Q: The target is a DUF2188 domain-containing protein, with this sequence: MVKGDVDTYQEDGQWKNRPEGNDRASSTHDSKADAQAQGREMAADRGVEHVIKKQDGTIGEKNTYPRSRDPRDIAG

The starting antibody Fv, numbered sequentially along each chain, is: VH: QVQLQQPGAELVMPGASVKLSCKASGYRFTAYNMHWVKQRPGEGLEWIGEINPLIGKTNDNQKFKGKATLTVDKSSSTAYMQLSSLTSEDSAVYYCAREGFYDYGGDALAYWGQGTSVTVSS VL: DIQMTQSPSSLSASLGGKVTITCKASQDIKNYLAWYQHKPGKGPRLLIHYTSNLAPGIPSRFSGSGSGRDYSFSISNLEPVDIATYYCLQYYKRYTFGAGTKLELK

Structure prediction before any mutation:
């Protein structure tokens, strides 16, 4: 777990974003699409990974956002 | 290098409206909620509300319902607060503030503007 | 709505001394409490978040503690630059500031 990586997950019927190491969830949404979009903005701002979890807590999707952490920048 | 830039002062007439600005720089504007805080002369700090700049959703202090309206302009990275039907009770300093992150301030209000002093004159 | 009762409203203390300020919440706020320093003409400065976590760059002579409804903030080895008004903020549900404590030097 890298501090600052952003988890998008479902809890209590709502979708939430929580940066690892923050005090709590930083945002809460009614839809997965909105939560995922906000989580992407947070991860991209900080150059950290964005982890989208399934309802059972397993990883459904994982994206790398810092160009310094993603060597595909050079190809792009 | 996160900066929240606010105009220093606004002089306004009773009954009018004013739209206060908070221009953000040094980060992705849509990634974090923006908050507004009021301080009347000689009084403490009072939370007005917050806005999610990505989707425009607000969470407001019910005391300010009908008084303060929060909006954003994503293209200019600017948050706005409109105060309506101004009275002398609205004369105050108004701050914008951004939530922190794990490396500075966690989920508390970590970054602050210098405030806009609103004076409602007769 | 969560109410925050901050005590005392003002303090007078000597250089090199120690002061303690308290905030009591109307309900359990799960340690989601921050402390701020506010000087005229400037935005508030975050000192402590999550009850006891010093913000980067804040001297260790500032400290916070507490749990549940009861929280404390202390400044030791007081310096002239500590003259300010101090506020607690609960951020468990919505946001509520305490009324503030004005600190003066004797």
């Amino acid at each position: 777990m890298v501090k600052g990586d952003v988890d998008t997950y479902q809890e209590d019927g709502q979708w939430k974003n929580r940066p690892e190491g923050n005090d709590r969830a930083s945002s809460t949404h009614d839809s997965k699409a909105d939560a995922q979009a906000q989580g992407r903005e947070m991860a991209a701002d900080r150059g950290v990974e964005h982890v989208i979890k399934k309802q059972d807590g397993t990883i459904g999707e994982k994206n790398t956002y810092p160009r310094s952490r993603d060597p595909r920048d050079i190809a792009g | 290098q996160v900066q929240l830039q606010q105009p220093g002062a606004e002089l306004v007439m009773p009954g009018a409206s004013v739209k206060l600005s908070c221009k953000a720089s040094g980060y992705r504007f849509t990634a974090y909620n923006m908050h507004w805080v009021k301080q009347r002369p000689g009084e403490g700090l009072e939370w007005i509300g917050e806005i999610n700049p990505l989707i425009g959703k607000t969470n407001d202090n019910q005391k300010f319902k009908g008084k303060a309206t929060l909006t954003v302009d994503k293209s200019s990275s600017t948050a706005y607060m409109q105060l309506s039907s101004l009275t002398s009770e609205d004369s105050a300093v108004y701050y914008c503030a951004r939530e922190g992150f794990y490396d500075y301030g966690g989920d508390a209000l970590a970054y602050w503007g210098q405030g806009t002093s609103v004076t409602v004159s007769s | 709505d969560i109410q925050m009762t901050q005590s005392p409203s003002s303090l007078s203390a000597s250089l090199g001394g120690k002061v303690t300020i308290t905030c009591k919440a109307s309900q359990d706020i799960k340690n989601y409490l921050a402390w701020y320093q506010h000087k005229p003409g400037k935005g508030p400065r975050l000192l402590i978040h999550y009850t006891s976590n010093l913000a980067p760059g804040i001297p260790s002579r500032f400290s916070g503690s507490g749990s549940g409804r009861d929280y404390s903030f202390s400044i030791s080895n007081l310096e002239p630059v500590d003259i300010a008004t101090y506020y607690c903020l609960q951020y468990y549900k919505r946001y509520t500031f305490g009324a503030g404590t004005k600190l003066e030097l004797k």

A: All structures and outcomes here are computed, not measured.

Q: What does heavy-chain Arg28Tyr do? This CDR-H1 arginine lies against the target's helical Glu41, Ala44 and Asp45, forming a salt bridge with Glu41.

A: It is predicted to weaken binding, and no reliable pose emerges. Tyrosine cannot form the salt bridge, which probably helps anchor the loop to this acidic patch. The starting design remains the template.

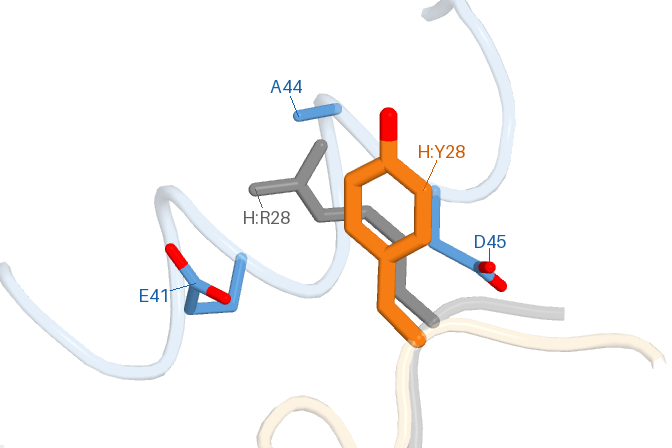
Heavy-chain Arg28Tyr near target Glu41, Ala44 and Asp45, with the old side chain gray, the new one orange and target residues blue. Only one of the repeated predictions is pictured each time, with dashes for its possible hydrogen bonds; the text follows the consensus of the predictions, so the two can differ.

Q: And heavy-chain Asp107Tyr, in CDR-H3? The aspartate hydrogen-bonds to target Asn22, Ser26 and the backbone of Asp23 and Arg24, but sits near Asp23's like charge.

A: Predicted binding is about the same, so the template stays. Tyrosine rests against target Pro19, Asn22 and Arg24 through Ser26. Removing the repulsion may be offset by losing the side-chain hydrogen bonds.

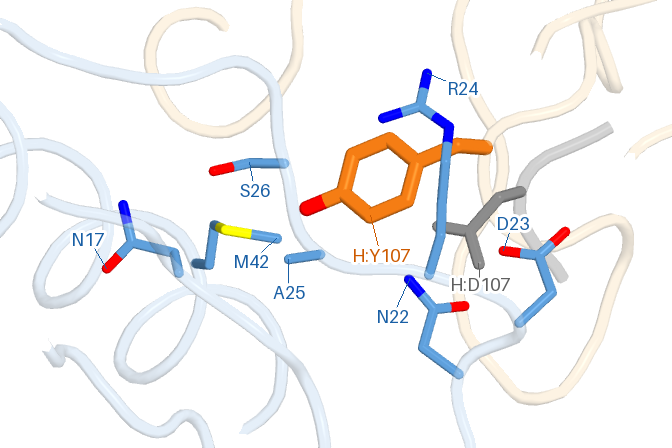
Heavy-chain Asp107Tyr beside target Asn22 through Ser26.

Q: What about heavy-chain Phe101Tyr? This CDR-H3 ring contacts target Gly4, Pro19 and Arg46.

A: The candidate is predicted to bind better and becomes the template. Tyrosine keeps those contacts and adds a hydrogen bond to the Gly4 backbone. Its hydroxyl probably supplies a polar partner without sacrificing the ring's fit.

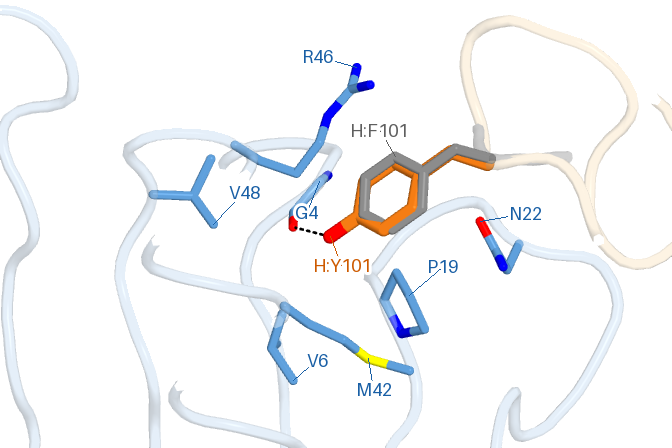
Heavy-chain Phe101Tyr among target Gly4, Pro19 and Arg46.

Q: How does heavy-chain Arg28Lys + Ala31Ser + Asn33Pro fare? In CDR-H1, Arg28 pairs with target Glu41, Ala31 touches Glu41 and Met42, and Asn33 grazes Gln38.

A: It is expected to reduce affinity greatly and is dropped. The model finds no dependable placement. Lysine keeps the charge but lacks arginine's broad hydrogen-bonding group, and proline could distort the loop, but their effects cannot be separated from serine's.

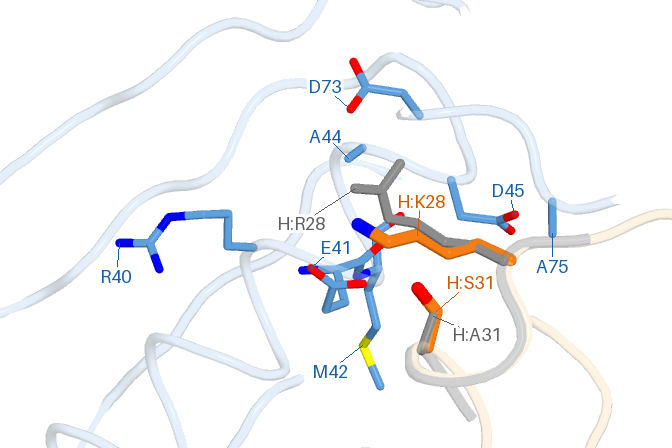
Heavy-chain Arg28Lys + Ala31Ser, laid onto the earlier design's pose, near target Glu41, Met42 and Asp45.

Q: What comes of heavy-chain Gly26Phe, at a CDR-H1 position with no lasting target contact?

A: It is predicted to be harmless, with no clear benefit, and is not kept. The ring only brushes target Arg72, probably burying too little surface to matter.

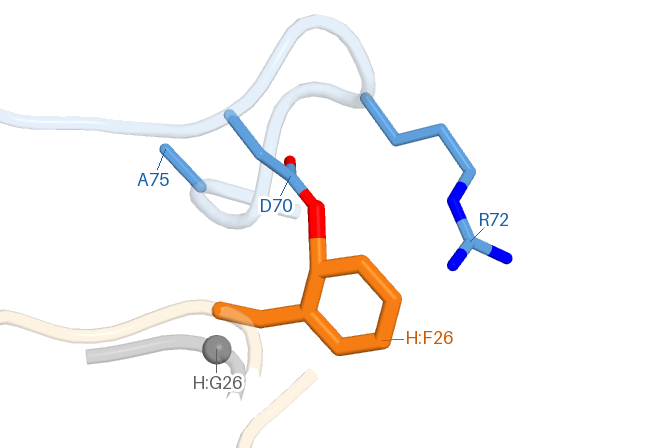
Heavy-chain Gly26Phe near target Asp70, Arg72 and Ala75.

Q: What about heavy-chain Asp107Asn, replacing the aspartate that hydrogen-bonds along the target's Asn22 to Ser26 stretch?

A: This is predicted to strengthen binding and joins the template. Asparagine keeps the bonds to target Ser26 and the backbone of Asp23 and Arg24, though not to Asn22. It likely relieves the repulsion from Asp23 while preserving much of the polar network that tyrosine gives up.

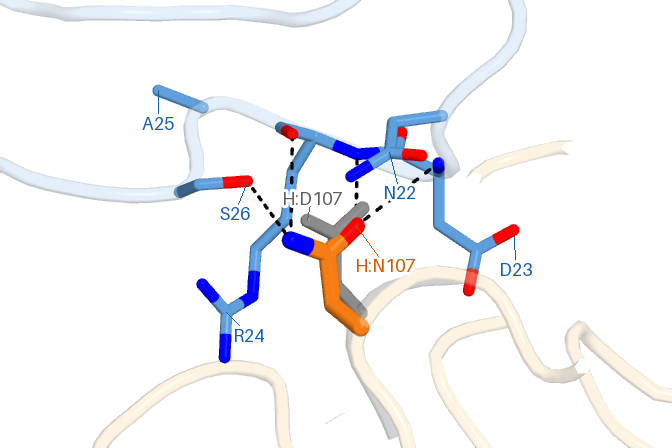
Heavy-chain Asp107Asn beside target Asp23, Arg24 and Ser26.

Q: And heavy-chain Leu54Phe + Tyr101Ser + Tyr102Asp? Leu54, in CDR-H2, meets target Ala37, Gln38 and Glu41. Tyr101 lies against Gly4, Pro19 and Arg46, and Tyr102 against Lys3, Gly4, Gly21 and Asn22.

A: The candidate is predicted to bind worse and is set aside. Phe54 touches what leucine did. Ser101 hydrogen-bonds to target Arg46 and Asp102 forms a salt bridge with it, but contact with Lys3 and Pro19 is lost. The new polar bonds may not repay the missing aromatic surface, though no substitution is isolated.

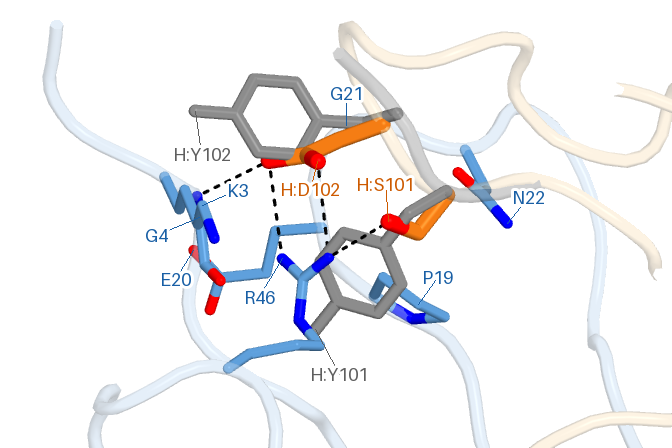
Heavy-chain Tyr101Ser + Tyr102Asp near target Gly4, Gly21, Asn22 and Arg46.

Q: What happens with heavy-chain Tyr101Phe + light-chain Tyr32Asp + Tyr95Phe? These tyrosines hydrogen-bond, respectively, to the target's Gly4 backbone, Asp23 backbone and Arg24.

A: The combination is predicted to be harmful, so the template holds. All those bonds vanish, and heavy-chain Asn107 loses its bonds to target Asp23 and Ser26. Light-chain Asp32 gains a salt bridge with target Arg24, apparently not enough. Reverting heavy-chain position 101 undoes an earlier gain, but the light-chain shares are unclear.

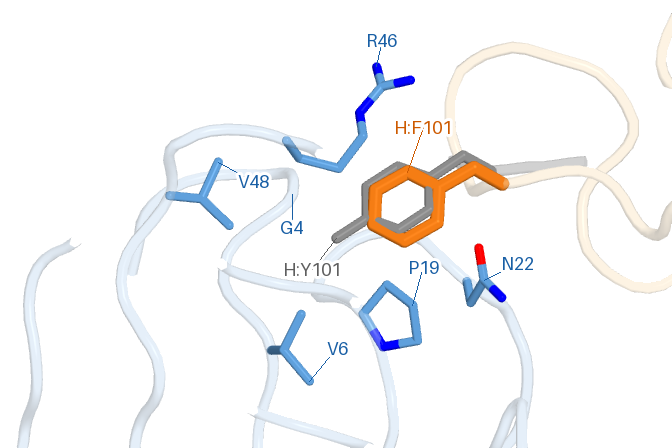
Heavy-chain Tyr101Phe among target Gly4, Pro19 and Arg46.

Q: How about heavy-chain Arg28Asn + Asp103Trp + light-chain Tyr92Asp? Arg28 and Asp103 form salt bridges with target Glu41 and Arg46, respectively, while Tyr92 skims Arg24.

A: Far weaker binding is predicted, with no trustworthy pose, and the candidate is discarded. Removing complementary charges from both CDR-H1 and CDR-H3 is a plausible cause, although no single substitution can be blamed.

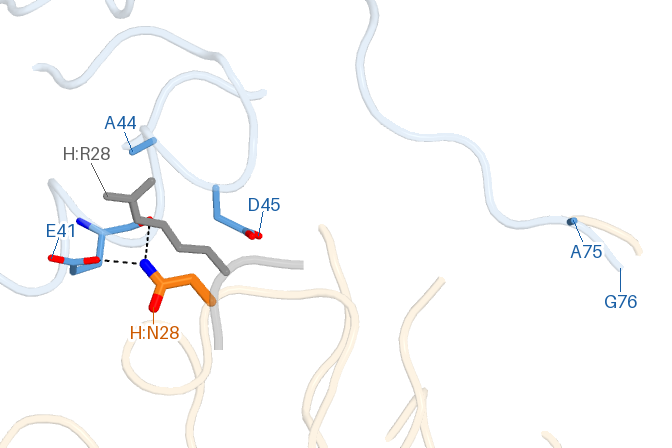
Heavy-chain Arg28Asn near target Glu41, Ala44 and Asp45.

Q: And heavy-chain Arg28Lys + Tyr101Ser + Gly106Asp? Arg28 engages target Glu41 and Asp45, Tyr101 meets Gly4, Pro19 and Arg46, and Gly106 lightly touches Asn22 and Asp23.

A: This is predicted to bind much worse and is not adopted. Its placement is too uncertain to read contacts. Losing the arginine, removing a ring and putting an acid near target Asp23 could each contribute.

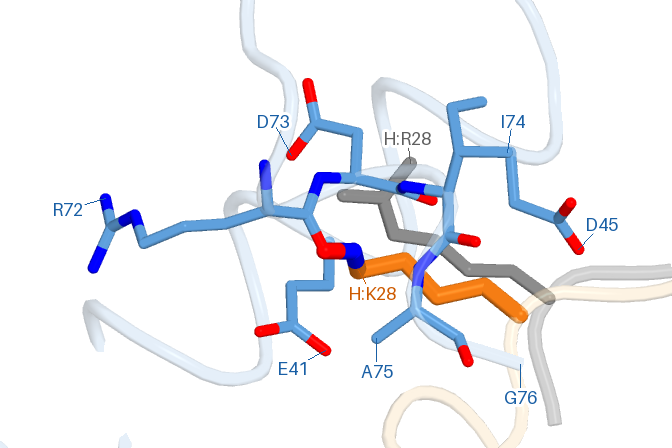
Heavy-chain Arg28Lys near target Glu41 and Asp45.

Q: What does light-chain Tyr92Asn do? This CDR-L3 tyrosine makes only glancing contact with target Arg24.

A: Affinity is expected to stay about level, and the template is unchanged. Asparagine's contact with Arg24 is just as faint, suggesting the ring contributes little.

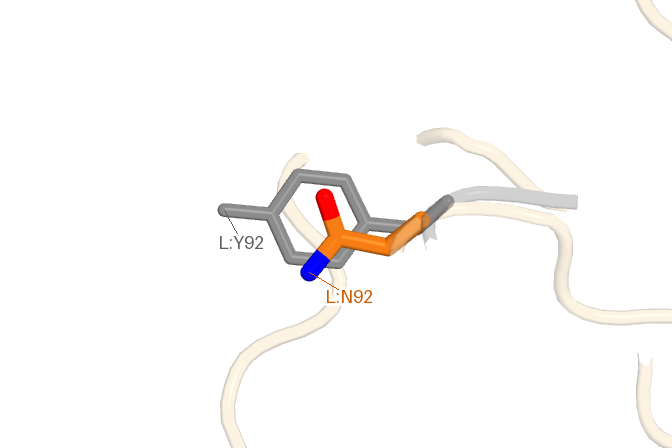
Light-chain Tyr92Asn, with no target residue close enough to be drawn.

Q: What about heavy-chain Glu99Met, where the CDR-H3 glutamate just reaches target Ser26?

A: It is predicted to be neutral and is not kept. Methionine settles against Ser26, but heavy-chain Asn107 loses its bond to that serine, and light-chain His49 its bond to target Asp23. Gains and losses may cancel.

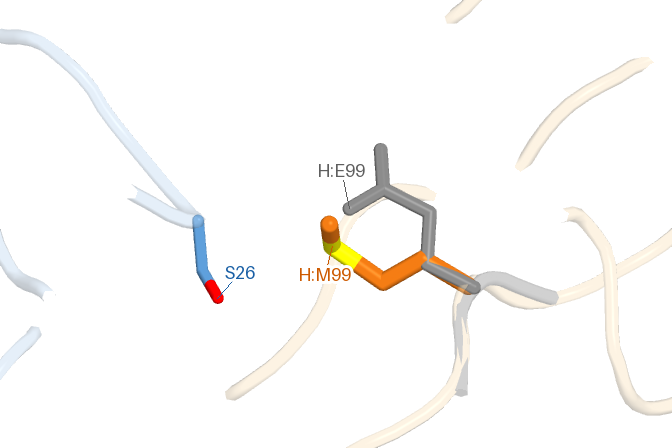
Heavy-chain Glu99Met beside target Ser26.

Q: And light-chain Asn53Ser, at a CDR-L2 position without consistent target contact?

A: Predicted binding hardly moves, so the template stays. Serine does not engage the target either, which probably explains the indifference.

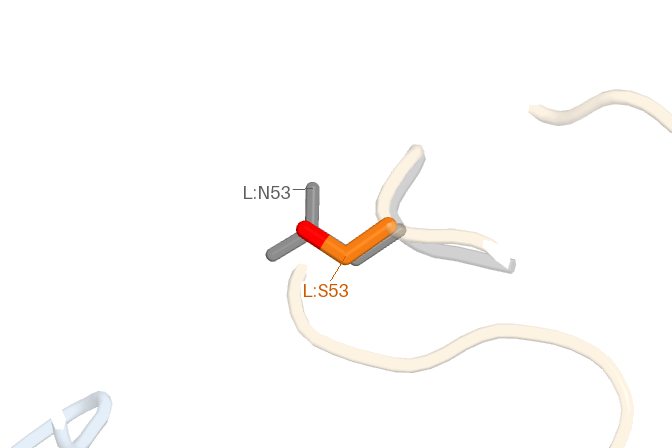
Light-chain Asn53Ser, with no target residue near enough to show.

Q: How does heavy-chain Asn107Arg fare? The asparagine hydrogen-bonds to target Ser26 and the backbone of Asp23 and Arg24.

A: It is expected to reduce affinity and is left out. Arginine touches target Arg24 and Ser26 but loses those bonds and brings its positive charge close to Arg24. Light-chain contacts with Asp23 and Arg24 also drop away. With target Asp23 and Arg24 side by side, either charge seems to meet repulsion here.

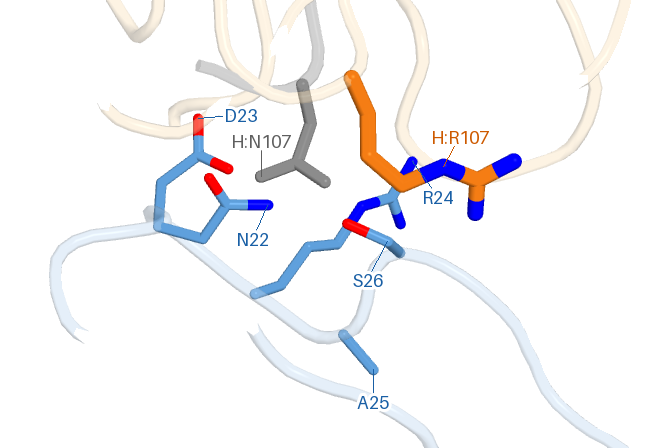
Heavy-chain Asn107Arg beside target Asp23, Arg24 and Ser26.

Q: What comes of heavy-chain Glu99Met + Leu109Phe + light-chain Tyr92Asn? Glu99 and Tyr92 graze target Ser26 and Arg24, respectively, and Leu109, in CDR-H3, has no persistent target contact.

A: Together they are expected to enhance affinity, and all enter the template. Met99 rests against target Ser26, Asn92's backbone hydrogen-bonds to Arg24, and Phe109 stays off the target. Heavy-chain Asn33 and Asn107 gain bonds to target Gln38 and Asn22, while heavy-chain Ala31 loses some contacts. Glu99Met and Tyr92Asn are each neutral alone, so Phe109 may shape the loop, or the substitutions may cooperate. The contacts do not settle which.

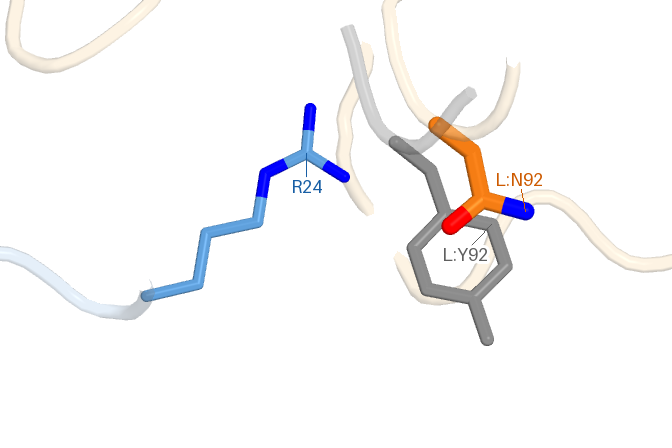
Light-chain Tyr92Asn beside target Arg24.

Q: And heavy-chain Tyr32His + Asn33Asp + light-chain Tyr50Trp? Tyr32 and Asn33 hydrogen-bond to target Asp45 and Gln38, respectively, and Tyr50, in CDR-L2, leans on Asp23.

A: The candidate is predicted to bind about as well, and the template stands. His32 keeps the Asp45 bond and Trp50 the Asp23 contact. Asp33 lets go of Gln38, but heavy-chain Ala31 regains a backbone bond to it, perhaps compensating.

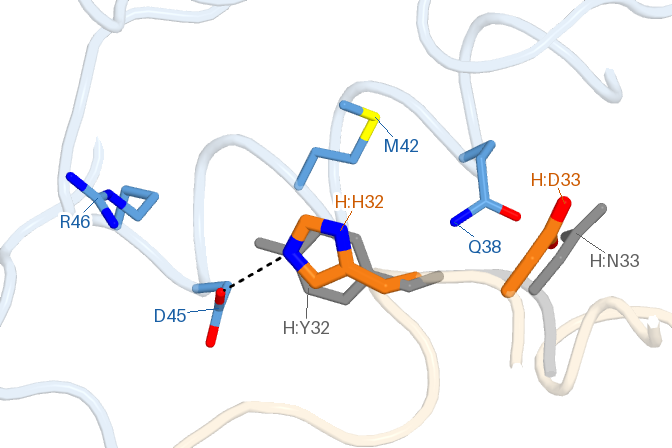
Heavy-chain Tyr32His + Asn33Asp near target Gln38 and Asp45.

Q: What about heavy-chain Tyr32Gln + Tyr102Thr + light-chain Tyr91Phe? Tyr32 bonds to target Asp45, Tyr102 covers Lys3, Gly4, Gly21 and Asn22, and Tyr91's backbone bonds to Arg24.

A: The set is predicted to weaken binding and is not carried forward. Phe91 keeps its backbone bond, but Gln32 abandons target Asp45. Thr102 adds hydrogen bonds to Asn22 and the Glu20 backbone while leaving Lys3 and Gly4, and heavy-chain Tyr101 trades its Gly4 bond for one to Asp45. Lost ring contacts may again outweigh new polar bonds, though the substitutions are not separated.

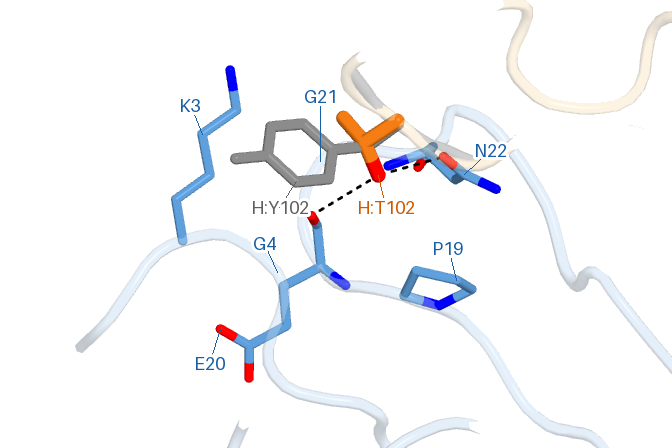
Heavy-chain Tyr102Thr near target Glu20, Gly21 and Asn22.

Q: Which design comes out best overall?

A: The template carrying heavy-chain Glu99Met + Phe101Tyr + Asp107Asn + Leu109Phe + light-chain Tyr92Asn. It is predicted to bind far better than the start, with a confidently modelled interface.

Its sequence is: VH: QVQLQQPGAELVMPGASVKLSCKASGYRFTAYNMHWVKQRPGEGLEWIGEINPLIGKTNDNQKFKGKATLTVDKSSSTAYMQLSSLTSEDSAVYYCARMGYYDYGGNAFAYWGQGTSVTVSS VL: DIQMTQSPSSLSASLGGKVTITCKASQDIKNYLAWYQHKPGKGPRLLIHYTSNLAPGIPSRFSGSGSGRDYSFSISNLEPVDIATYYCLQYNKRYTFGAGTKLELK

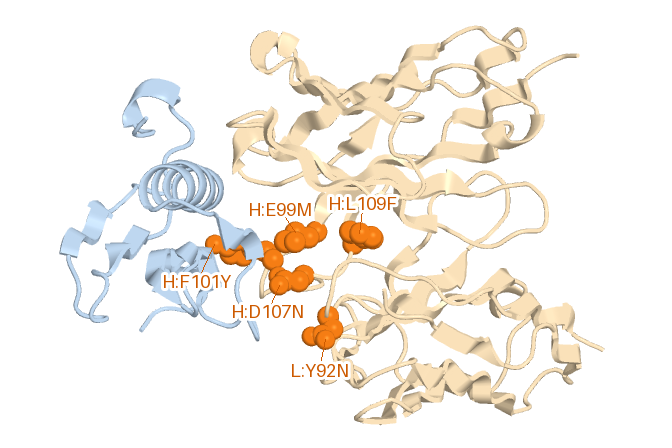
The whole final complex, with the target pale blue, the binder pale orange and side chains that differ from the start as orange spheres.

Q: What does this target want from a binder?

A: At the target's acidic helix face, around Glu41 and Asp45, the predictions favor arginine at heavy-chain 28: every candidate replacing it loses a reliable pose, though only tyrosine is tried alone. A hydrogen-bonding ring at heavy-chain 32, tyrosine or possibly histidine, suits target Asp45.

In CDR-H3, they favor tyrosine at 101, whose ring meets target Pro19 and Arg46 while it bonds to the Gly4 backbone. At 107 they favor a small, neutral hydrogen-bonding side chain, asparagine, for the target's Asn22 to Ser26 stretch. Combined substitutions give weaker support for keeping heavy-chain Tyr102, heavy-chain Asp103 opposite target Arg46, and the light-chain tyrosines around target Asp23 and Arg24. Heavy-chain Met99 and Phe109 with light-chain Asn92 are favored as a set.

The predictions argue against either charge at heavy-chain 107 and against trading the CDR-H3 tyrosines for small polar residues, even when new bonds appear. Lone substitutions at the fringe, such as heavy-chain 26 or light-chain 53, offer little.